A lone tryptophan, the only one in the protein, marks one side of the site explored here, and an arginine marks the other. The target is a DUF1573 domain-containing protein from Gimesia, and the binder is an antibody Fv, with a heavy and a light variable domain. What follows reports computational predictions, of structure and of binding alike; none of it comes from an assay.

Target sequence: MVTSLDDADSETPHGGILTQILVSNHSSSLVRVVGFSARCSCIERLFDLPRVLAPGDEVALEVKIYLPLPEGGAPAIVFVEEGQTVWKRKVYFIQ

Starting binder, heavy then light: VH: EVQLVESGGGLVQPGGSLRLSCAASGYTITSSETHWVRQAPGKGLEWVGYNDLGVGIINYNEKFKGRFTISSDKSKNTAYLQMNSLRAEDTAVYYCSRGTYDAPLAYWGQGTLVTVSS VL: DIQMTQSPSSLSASVGDRVTITCRASQAIDDDLAWYQQKPGKAPKLLIYSVDNLETGVPSRFSGSGSGTDFTLTISSLQPEDFATYYCQEDISLMYTFGQGTKVEIK

Modelled complex:
Amino acid sequence: MVTSLDDADSETPHGGILTQILVSNHSSSLVRVVGFSARCSCIERLFDLPRVLAPGDEVALEVKIYLPLPEGGAPAIVFVEEGQTVWKRKVYFIQ
Amino acid sequence: EVQLVESGGGLVQPGGSLRLSCAASGYTITSSETHWVRQAPGKGLEWVGYNDLGVGIINYNEKFKGRFTISSDKSKNTAYLQMNSLRAEDTAVYYCSRGTYDAPLAYWGQGTLVTVSS
Amino acid sequence: DIQMTQSPSSLSASVGDRVTITCRASQAIDDDLAWYQQKPGKAPKLLIYSVDNLETGVPSRFSGSGSGTDFTLTISSLQPEDFATYYCQEDISLMYTFGQGTKVEIK
Repeated sequence: MVTSLDDADSETPHGGILTQILVSNHSSSLVRVVGFSARCSCIERLFDLPRVLAPGDEVALEVKIYLPLPEGGAPAIVFVEEGQTVWKRKVYFIQ
Repeated sequence: EVQLVESGGGLVQPGGSLRLSCAASGYTITSSETHWVRQAPGKGLEWVGYNDLGVGIINYNEKFKGRFTISSDKSKNTAYLQMNSLRAEDTAVYYCSRGTYDAPLAYWGQGTLVTVSS
Repeated sequence: DIQMTQSPSSLSASVGDRVTITCRASQAIDDDLAWYQQKPGKAPKLLIYSVDNLETGVPSRFSGSGSGTDFTLTISSLQPEDFATYYCQEDISLMYTFGQGTKVEIK
């Protein structure tokens, strides 16, 4: 999952860029977003966990991005539980 | 330079306990994943578990849940693997490894041998 | 759980040969696959991450390809230092499952 930053996106008074990670449940099972991992202070999580998605649901996970991004973009991981398995979904923020 | 050094291996009797250490240098363990992987003599690699201190996630291979515990000491930049109720089949070289977002096991220690034998 | 199956379990080849090792996942893992090399008595070494990205310092004779459930590690011209055991690993779940390994022996 790659999320591109738009220079025309909203800027906050504190210099961050507000954007979203869109998570869609295309499976036939209920899924839960149970974790979020970012190792750079350039990504600020603005959402609570867990988030539950029925089949066909979509959720927007709001984040704030502080430039400059690391070379190659700023990666994050969304942890998604389906049944007893936790899957990793990699997300990259690029300019 | 990133380095990981495992220690604490040795000979232990079945049913015993042992704590392995993974001393990290060249980075802080709070900025990375620390993985544990084992390899029984003549066998392949087996993932044991990991700790992501930055987000507070610990997960284990189900095979070891209840017997093995992963922890860390941030002030010593060291990760730990506490192994309890050891069995002969737990005899292996135990490695710690640093993961990155792109690469799960990018840096490895040299391993420490645990022998579980009467 | 995800099962990772490598083929062949072992092979012998001559210096200069092209060597191909396959890894099959029991479920789709998209681009979340890594390859490792392990020489006797040494820790494993990361070769390739995300299917086809060479780790820094890895010779360009190594390459990776594949998608979904079927993946391949290729050594374009085998060198004496390439005798080792090679492992694939999925990186899409919190199981981090390894393949069983492929031993490459140099004739």

Residues are numbered sequentially along each chain. The target's tryptophan is W87. It lies on a strand with T85, V86, K88, R89 and K90, beside two more strand segments, V34 to A38 and P75 to F79. The arginine, R39, sits in a loop. The surface is therefore mixed: greasy patches at F36, I77, F79 and W87, and positive charge at R39, K88 and K90.

The starting binder meets both features. In the heavy chain, E33 and D52 form salt bridges with the target's R39, V55 and I57 cover its phenylalanines, and Y101 lies over R39, P75 and I77. In the light chain, I92 and L94 rest on the strand around W87 and pair with it backbone to backbone, while D32 and D91 answer its lysines. Each step below makes one substitution in the reference, the best design so far.

The first step is V to I at heavy position 55, in CDR-H2, where valine rests against the target's F36 and S37. Say whether this raises predicted binding. It doesn't; predicted binding is flat, and the reference stays. Isoleucine touches S37 and F79 instead, and the backbone of heavy D102 gains a hydrogen bond to K90. One greasy contact is probably just traded for another.

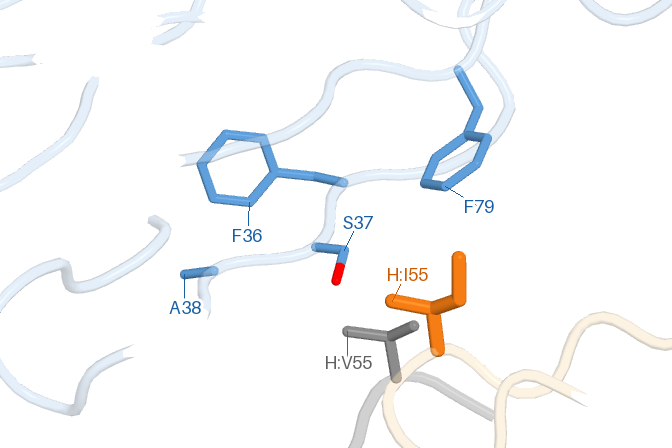
V to I at heavy position 55, with the old side chain gray, the new one orange, and target residues F36, S37, A38 and F79 blue. These views use one predicted model apiece and draw its polar contacts as dashes; the text counts only contacts that most of the models share.

Next comes G to K at heavy position 54, also in CDR-H2. The glycine has no steady contact with the target. Will the target be bound less tightly after this substitution? No, equally tightly, by prediction, so the reference is unchanged. The lysine side chain hydrogen-bonds to the backbone of the target's A38 and R39. Meanwhile heavy E33 and D52 lose their salt bridges with R39, heavy D102 forms one, and D102 gives up its hydrogen bond to Y92. The gains and losses plausibly cancel.

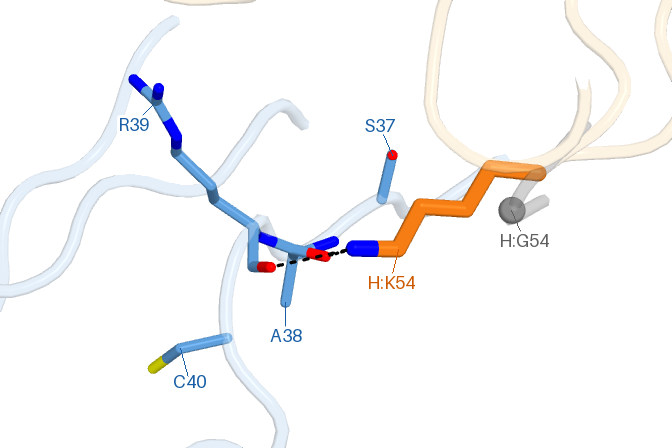
G to K at heavy position 54, shown with target residues S37, A38, R39 and C40.

Now take S to T at light position 93, in CDR-L3. The serine only grazes the target's T85, V86, W87 and K88. Where does the variant land relative to the reference? Above it, by a large predicted margin, and it becomes the new reference. Threonine sits firmly against T85 and W87, and the backbone of light D1 gains a hydrogen bond to T85. The likely reason is the extra methyl group, which gives a small side chain something to press against the tryptophan.

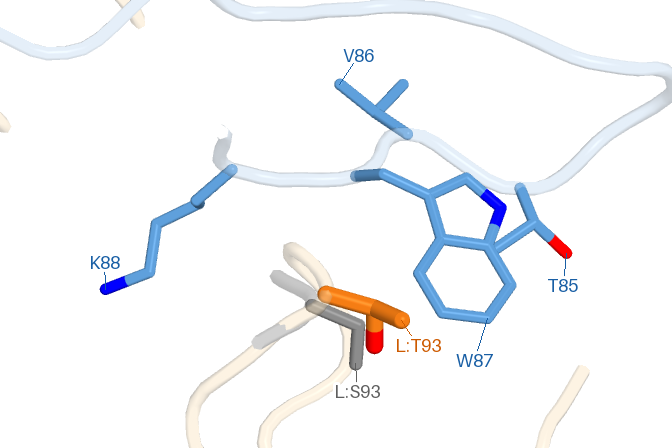
S to T at light position 93, shown with target residues T85, V86, W87 and K88.

With threonine in place, V to I at heavy position 55 can be asked about afresh. The valine still touches the target's F36 and S37. Say whether the substitution raises predicted binding in this background. It doesn't; the prediction is flat, and the reference stands. Isoleucine again meets S37 and F79, and light D1 gains a hydrogen bond to T85. As before, the added bulk seems to shift the contact more than enlarge it.

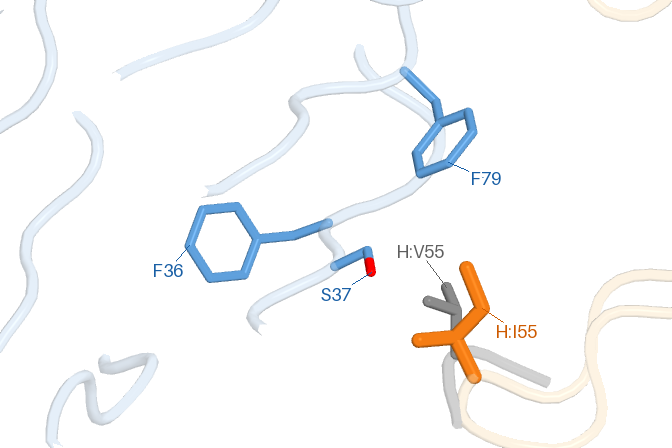
V to I at heavy position 55 in the design carrying light T93, shown with target residues F36, S37 and F79.

Consider D to N at heavy position 52, in CDR-H2. The aspartate holds a salt bridge with the target's R39, and asparagine is nearly the same size but uncharged. Will the target be bound less tightly? No, more tightly, according to the prediction, and this is the new reference. Asparagine merely brushes F79, while heavy D102 takes up a salt bridge with R39. Heavy Y101 loses its contact with A76 and its backbone hydrogen bond to K90, and light D1 loses its backbone hydrogen bond to T85. The gain may mean that D102 serves the arginine better, though the contact changes alone don't settle it.

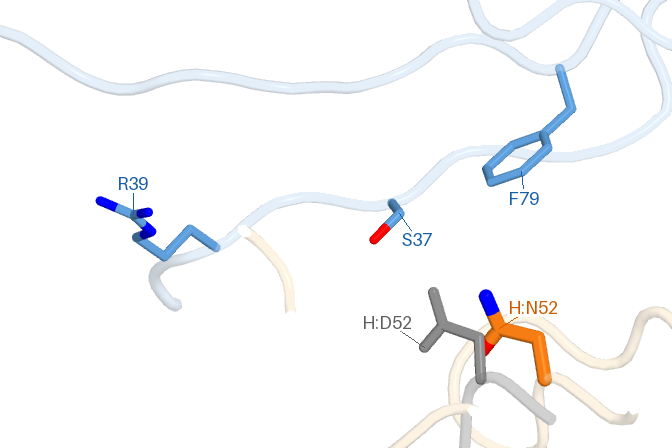
D to N at heavy position 52, shown with target residues S37, R39 and F79.

Move to D to P at light position 91, in CDR-L3. The aspartate forms a salt bridge with the target's K88, and its backbone hydrogen-bonds to the same lysine. Where does the variant land relative to the reference? Far below it, by prediction, so the substitution is dropped. Proline keeps the backbone hydrogen bond but has no charge to offer K88. Light Y96 also loses its packing against K88, while heavy Y101 gains contact with A76. Losing the negative charge beside a lysine is a probable cause.

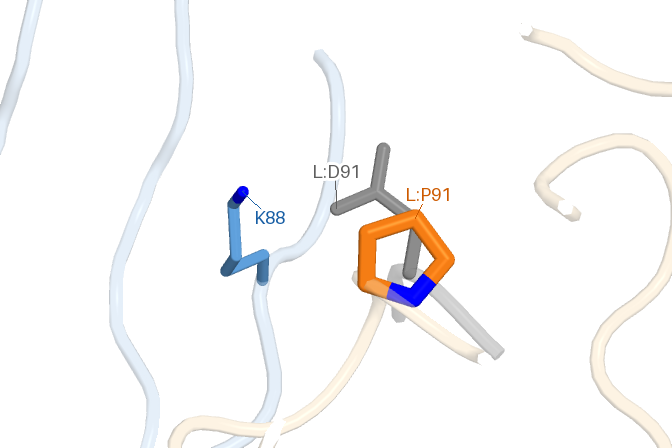
D to P at light position 91, shown with target residue K88.

What of D to F at heavy position 102, in CDR-H3? This aspartate now carries the salt bridge with the target's R39. Say whether the substitution raises predicted binding. It doesn't; it lowers it, and the reference is kept. Phenylalanine lies against P75 and Y92, but the salt bridge is gone. An aromatic ring, it seems, doesn't repay the lost charge pairing.

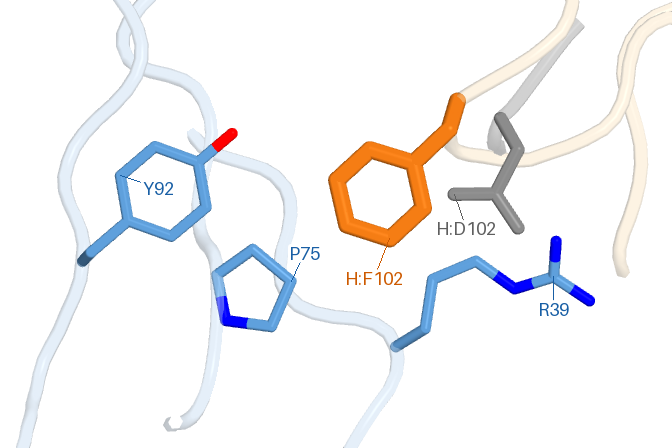
D to F at heavy position 102, shown with target residues R39, P75 and Y92.

A to M at light position 28, in CDR-L1, tries a longer greasy side chain at the edge of the site. The alanine has only glancing contact with the target's W87. Will the target be bound less tightly? No, equally tightly, by prediction, and the reference remains. Methionine has the same glancing contact with W87 and nothing more, so its extra length probably finds no surface to cover.

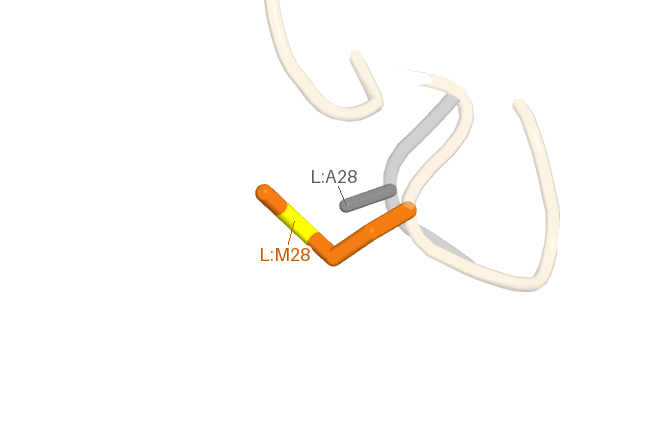
A to M at light position 28, where no target residue is close enough to be drawn.

Return to heavy position 55, this time with V to D. In the current reference the valine rests on the target's S37 and F79. Where does the variant land? Below the reference, by prediction, so it isn't carried forward. Aspartate hydrogen-bonds to S37 and stays against it but leaves F79. Nearby, heavy D102 loses its salt bridge with R39. Heavy Y101 exchanges its side-chain hydrogen bond to the backbone of P75 for contacts with A76 and K90, including a backbone hydrogen bond to K90. A charged group is likely a poor substitute for a greasy one beside a phenylalanine.

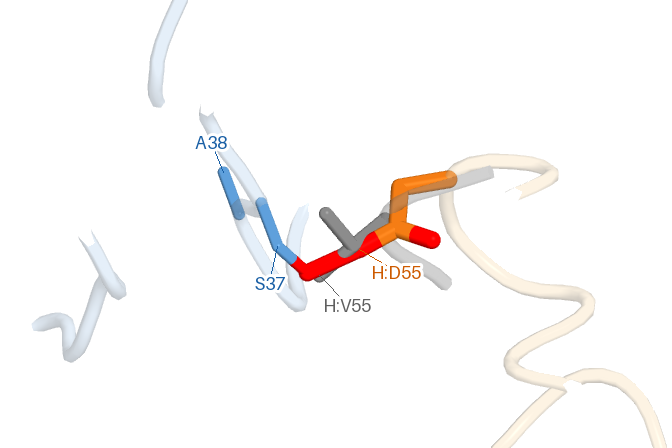
V to D at heavy position 55, with the old binder laid onto the new pose and target residues S37 and A38 shown.

L to I at light position 94, in CDR-L3, keeps the same atoms in a different arrangement. The leucine packs against the target's F79, V86 and K88, and its backbone pairs with that of V86. Say whether the substitution raises predicted binding. It doesn't; it lowers it greatly, and the reference holds. Isoleucine keeps every one of those contacts. The only listed loss is distant: the side-chain hydrogen bond from heavy Y101 to the backbone of P75. The contacts don't explain so large a fall, though the change in side-chain shape may matter.

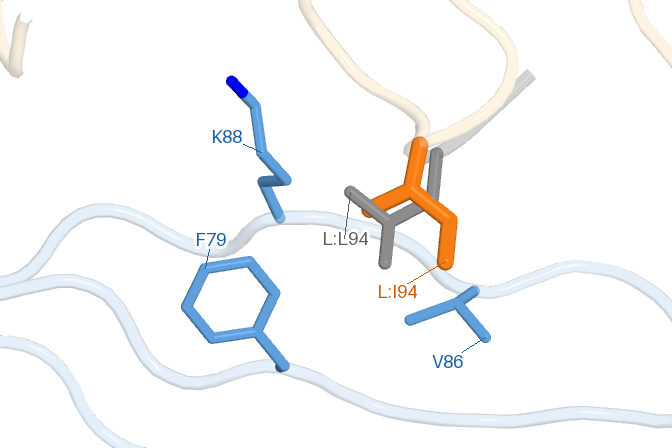
L to I at light position 94, shown with target residues F79, V86 and K88.

I to W at light position 92, in CDR-L3, sets a large ring facing the target's own tryptophan. The isoleucine rests on W87, and its backbone pairs with that of K88. Will the target be bound less tightly? Yes, far less tightly, by prediction, and the reference stays. The model doesn't settle on a trustworthy arrangement for this variant, so no new contacts can be read from it. Tryptophan's much greater bulk is a reasonable suspect.

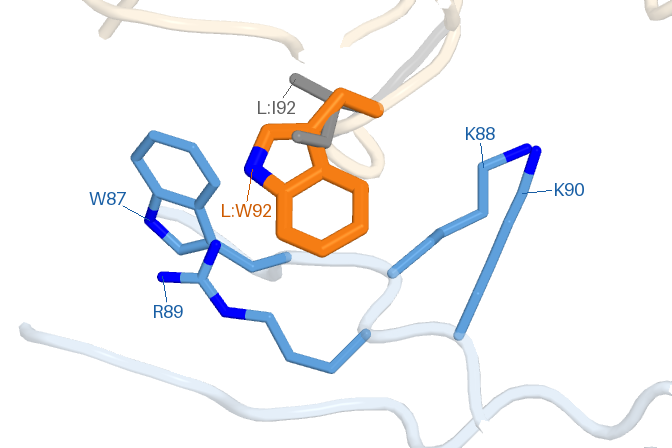
I to W at light position 92, with the variant laid onto the earlier design's pose and target residues W87, K88, R89 and K90 shown.

Back at light position 94, try L to M, greasy still but unbranched and more flexible. The leucine it replaces covers the target's F79, V86 and K88. Where does the variant land? Far below the reference, by prediction, and it is set aside. Here too the predicted placement is too uncertain to give contacts, so the cause stays open; a poorer fit from a different side-chain shape is possible.

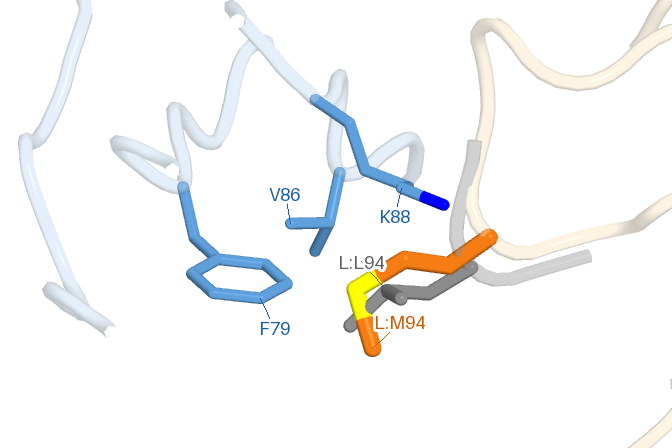
L to M at light position 94, shown with target residues F79, V86 and K88.

L to N at the same light position replaces the greasy side chain with a polar one. Again the leucine being removed touches the target's F79, V86 and K88. Say whether this raises predicted binding. It doesn't; it lowers it greatly, and the reference is unchanged. Asparagine keeps the backbone pairing with V86 and some packing there, but contact with F79 and K88 disappears. Heavy Y101 loses its side-chain hydrogen bond to the backbone of P75, and heavy D102 its salt bridge with R39. Lost greasy cover is the likely root.

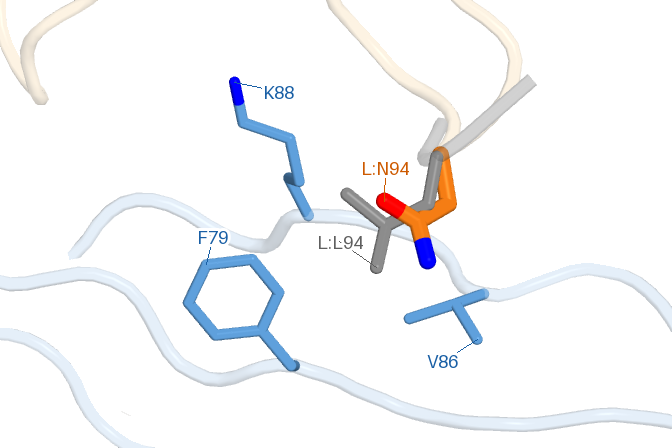
L to N at light position 94, shown with target residues F79, V86 and K88.

Y to F at heavy position 101, in CDR-H3, removes a single hydroxyl group. The tyrosine lies against the target's R39, P75 and I77, and its side chain hydrogen-bonds to the backbone of P75 and A76. Will the target be bound less tightly? No, more tightly, by prediction, and the variant becomes the reference. Phenylalanine gives up those hydrogen bonds but touches S37, A38, R39, P75, A76 and I77, while heavy I57 gains contact with V34. Broader greasy contact probably outweighs the lost polar ones.

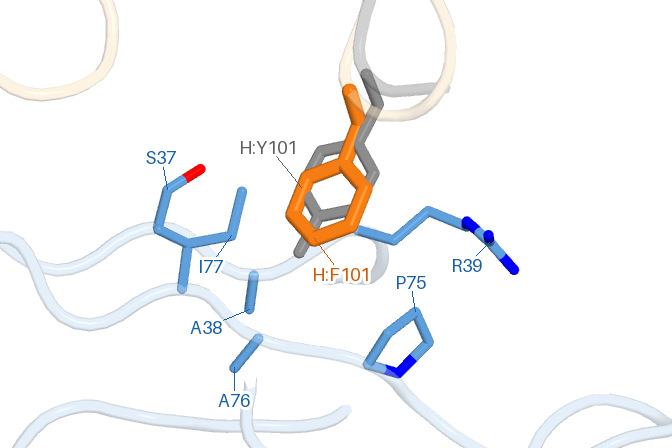
Y to F at heavy position 101, shown with target residues S37, A38, R39, P75, A76 and I77.

I to L at heavy position 57, in CDR-H2, is another change of shape without a change of character. The isoleucine packs against the target's V34 and F79. Where does the variant land relative to the reference? On par, by prediction, so the reference stays. Leucine touches the same two residues, and either greasy side chain seems to serve.

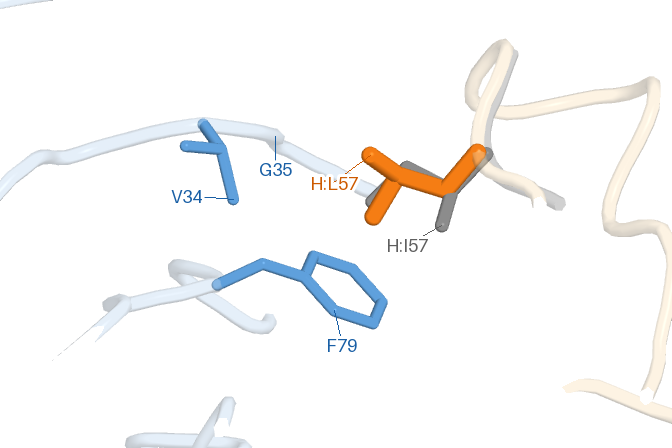
I to L at heavy position 57, shown with target residues V34, G35 and F79.

G to K at heavy position 54 now meets a changed background. The glycine still has no steady contact with the target. Say whether the substitution raises predicted binding here. It doesn't; the prediction is flat, and the reference stands. The lysine side chain hydrogen-bonds to the backbone of A38, a contact that may be worth little at an exposed position.

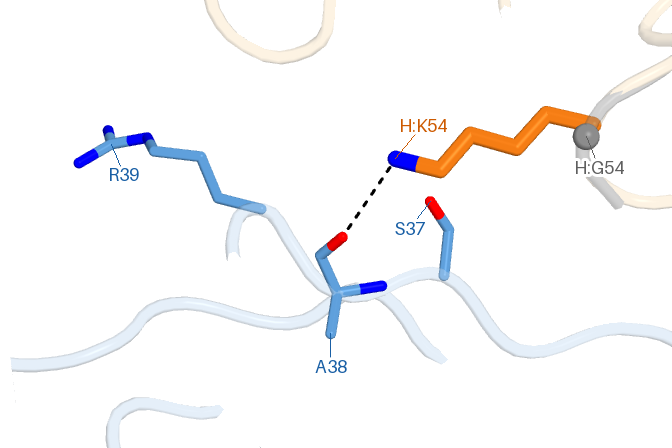
G to K at heavy position 54 in the design carrying heavy F101, shown with target residues S37, A38 and R39.

I to Y at light position 92 offers a ring smaller than tryptophan's. The isoleucine packs on the target's W87 and pairs through its backbone with K88. Will the target be bound less tightly? Yes, far less tightly, by prediction, and the reference is kept. Tyrosine still rests on W87, but the backbone pairing with K88 is lost. So are the contacts of heavy I57 with V34, light T93 with T85 and light Y96 with K88. The ring is probably too bulky for the loop to keep its place.

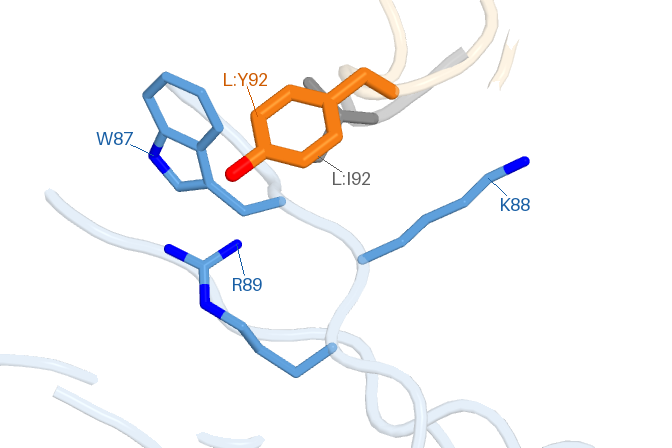
I to Y at light position 92, shown with target residues W87, K88 and R89.

V to I at heavy position 55 can also be put to the current reference, where the valine touches the target's G35, S37 and F79. Where does the variant land? On par, by prediction, and the reference stays as it was. Isoleucine keeps S37 and F79 but leaves G35, and light D1 gains a hydrogen bond to T85. The small exchange fits a flat result.

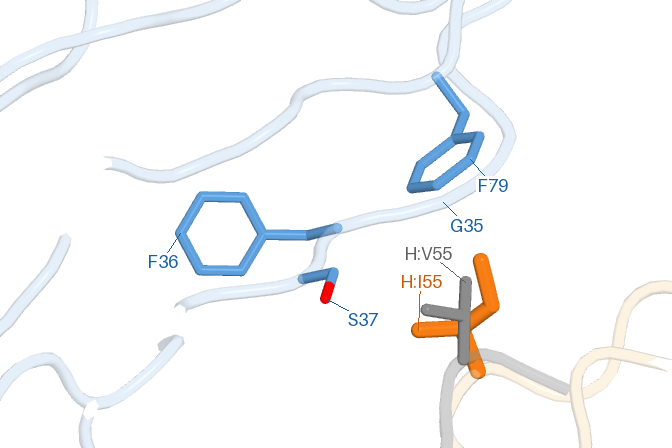
V to I at heavy position 55 in the design carrying heavy F101, shown with target residues G35, F36, S37 and F79.

The best design overall is thus the one reached with Y to F at heavy position 101. It also carries S to T at light position 93 and D to N at heavy position 52, and it is predicted to bind far better than the starting binder.

Final binder, heavy then light: VH: EVQLVESGGGLVQPGGSLRLSCAASGYTITSSETHWVRQAPGKGLEWVGYNNLGVGIINYNEKFKGRFTISSDKSKNTAYLQMNSLRAEDTAVYYCSRGTFDAPLAYWGQGTLVTVSS VL: DIQMTQSPSSLSASVGDRVTITCRASQAIDDDLAWYQQKPGKAPKLLIYSVDNLETGVPSRFSGSGSGTDFTLTISSLQPEDFATYYCQEDITLMYTFGQGTKVEIK

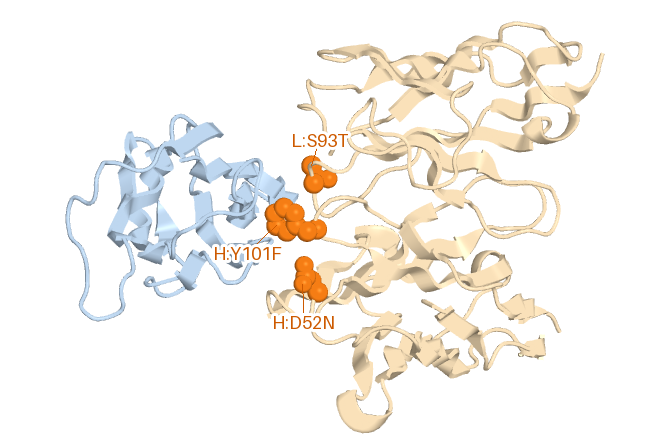
The whole final complex, with the target pale blue, the binder pale orange, and the side chains that differ from the start as orange spheres.

What, then, does this target want from a binder? On the strand around W87, the predictions favor a close-fitting light-chain CDR-L3. Position 94 should stay leucine: isoleucine, methionine and asparagine all fall far behind, so being greasy is not enough. Position 92 favors isoleucine, and the large aromatics tried there should be avoided. Position 93 rewards the small step from serine to threonine. Position 91 favors aspartate facing K88, although proline is the only alternative tried, and its rigidity could share the blame.

Around R39, one well-placed acid appears to matter more than several. The predictions favor aspartate at heavy position 102 and asparagine at heavy position 52; why the latter helps remains partly open. Heavy position 101 favors a flat, greasy ring over P75, A76 and I77, with no need for tyrosine's hydroxyl.

Heavy positions 55 and 57 want greasy side chains near F79 but tolerate a change of shape: valine or isoleucine at 55, isoleucine or leucine at 57. A negative charge at 55 is best avoided. Heavy position 54 and light position 28 offer little in these predictions, since neither a new hydrogen bond at the first nor added length at the second improves the expected binding.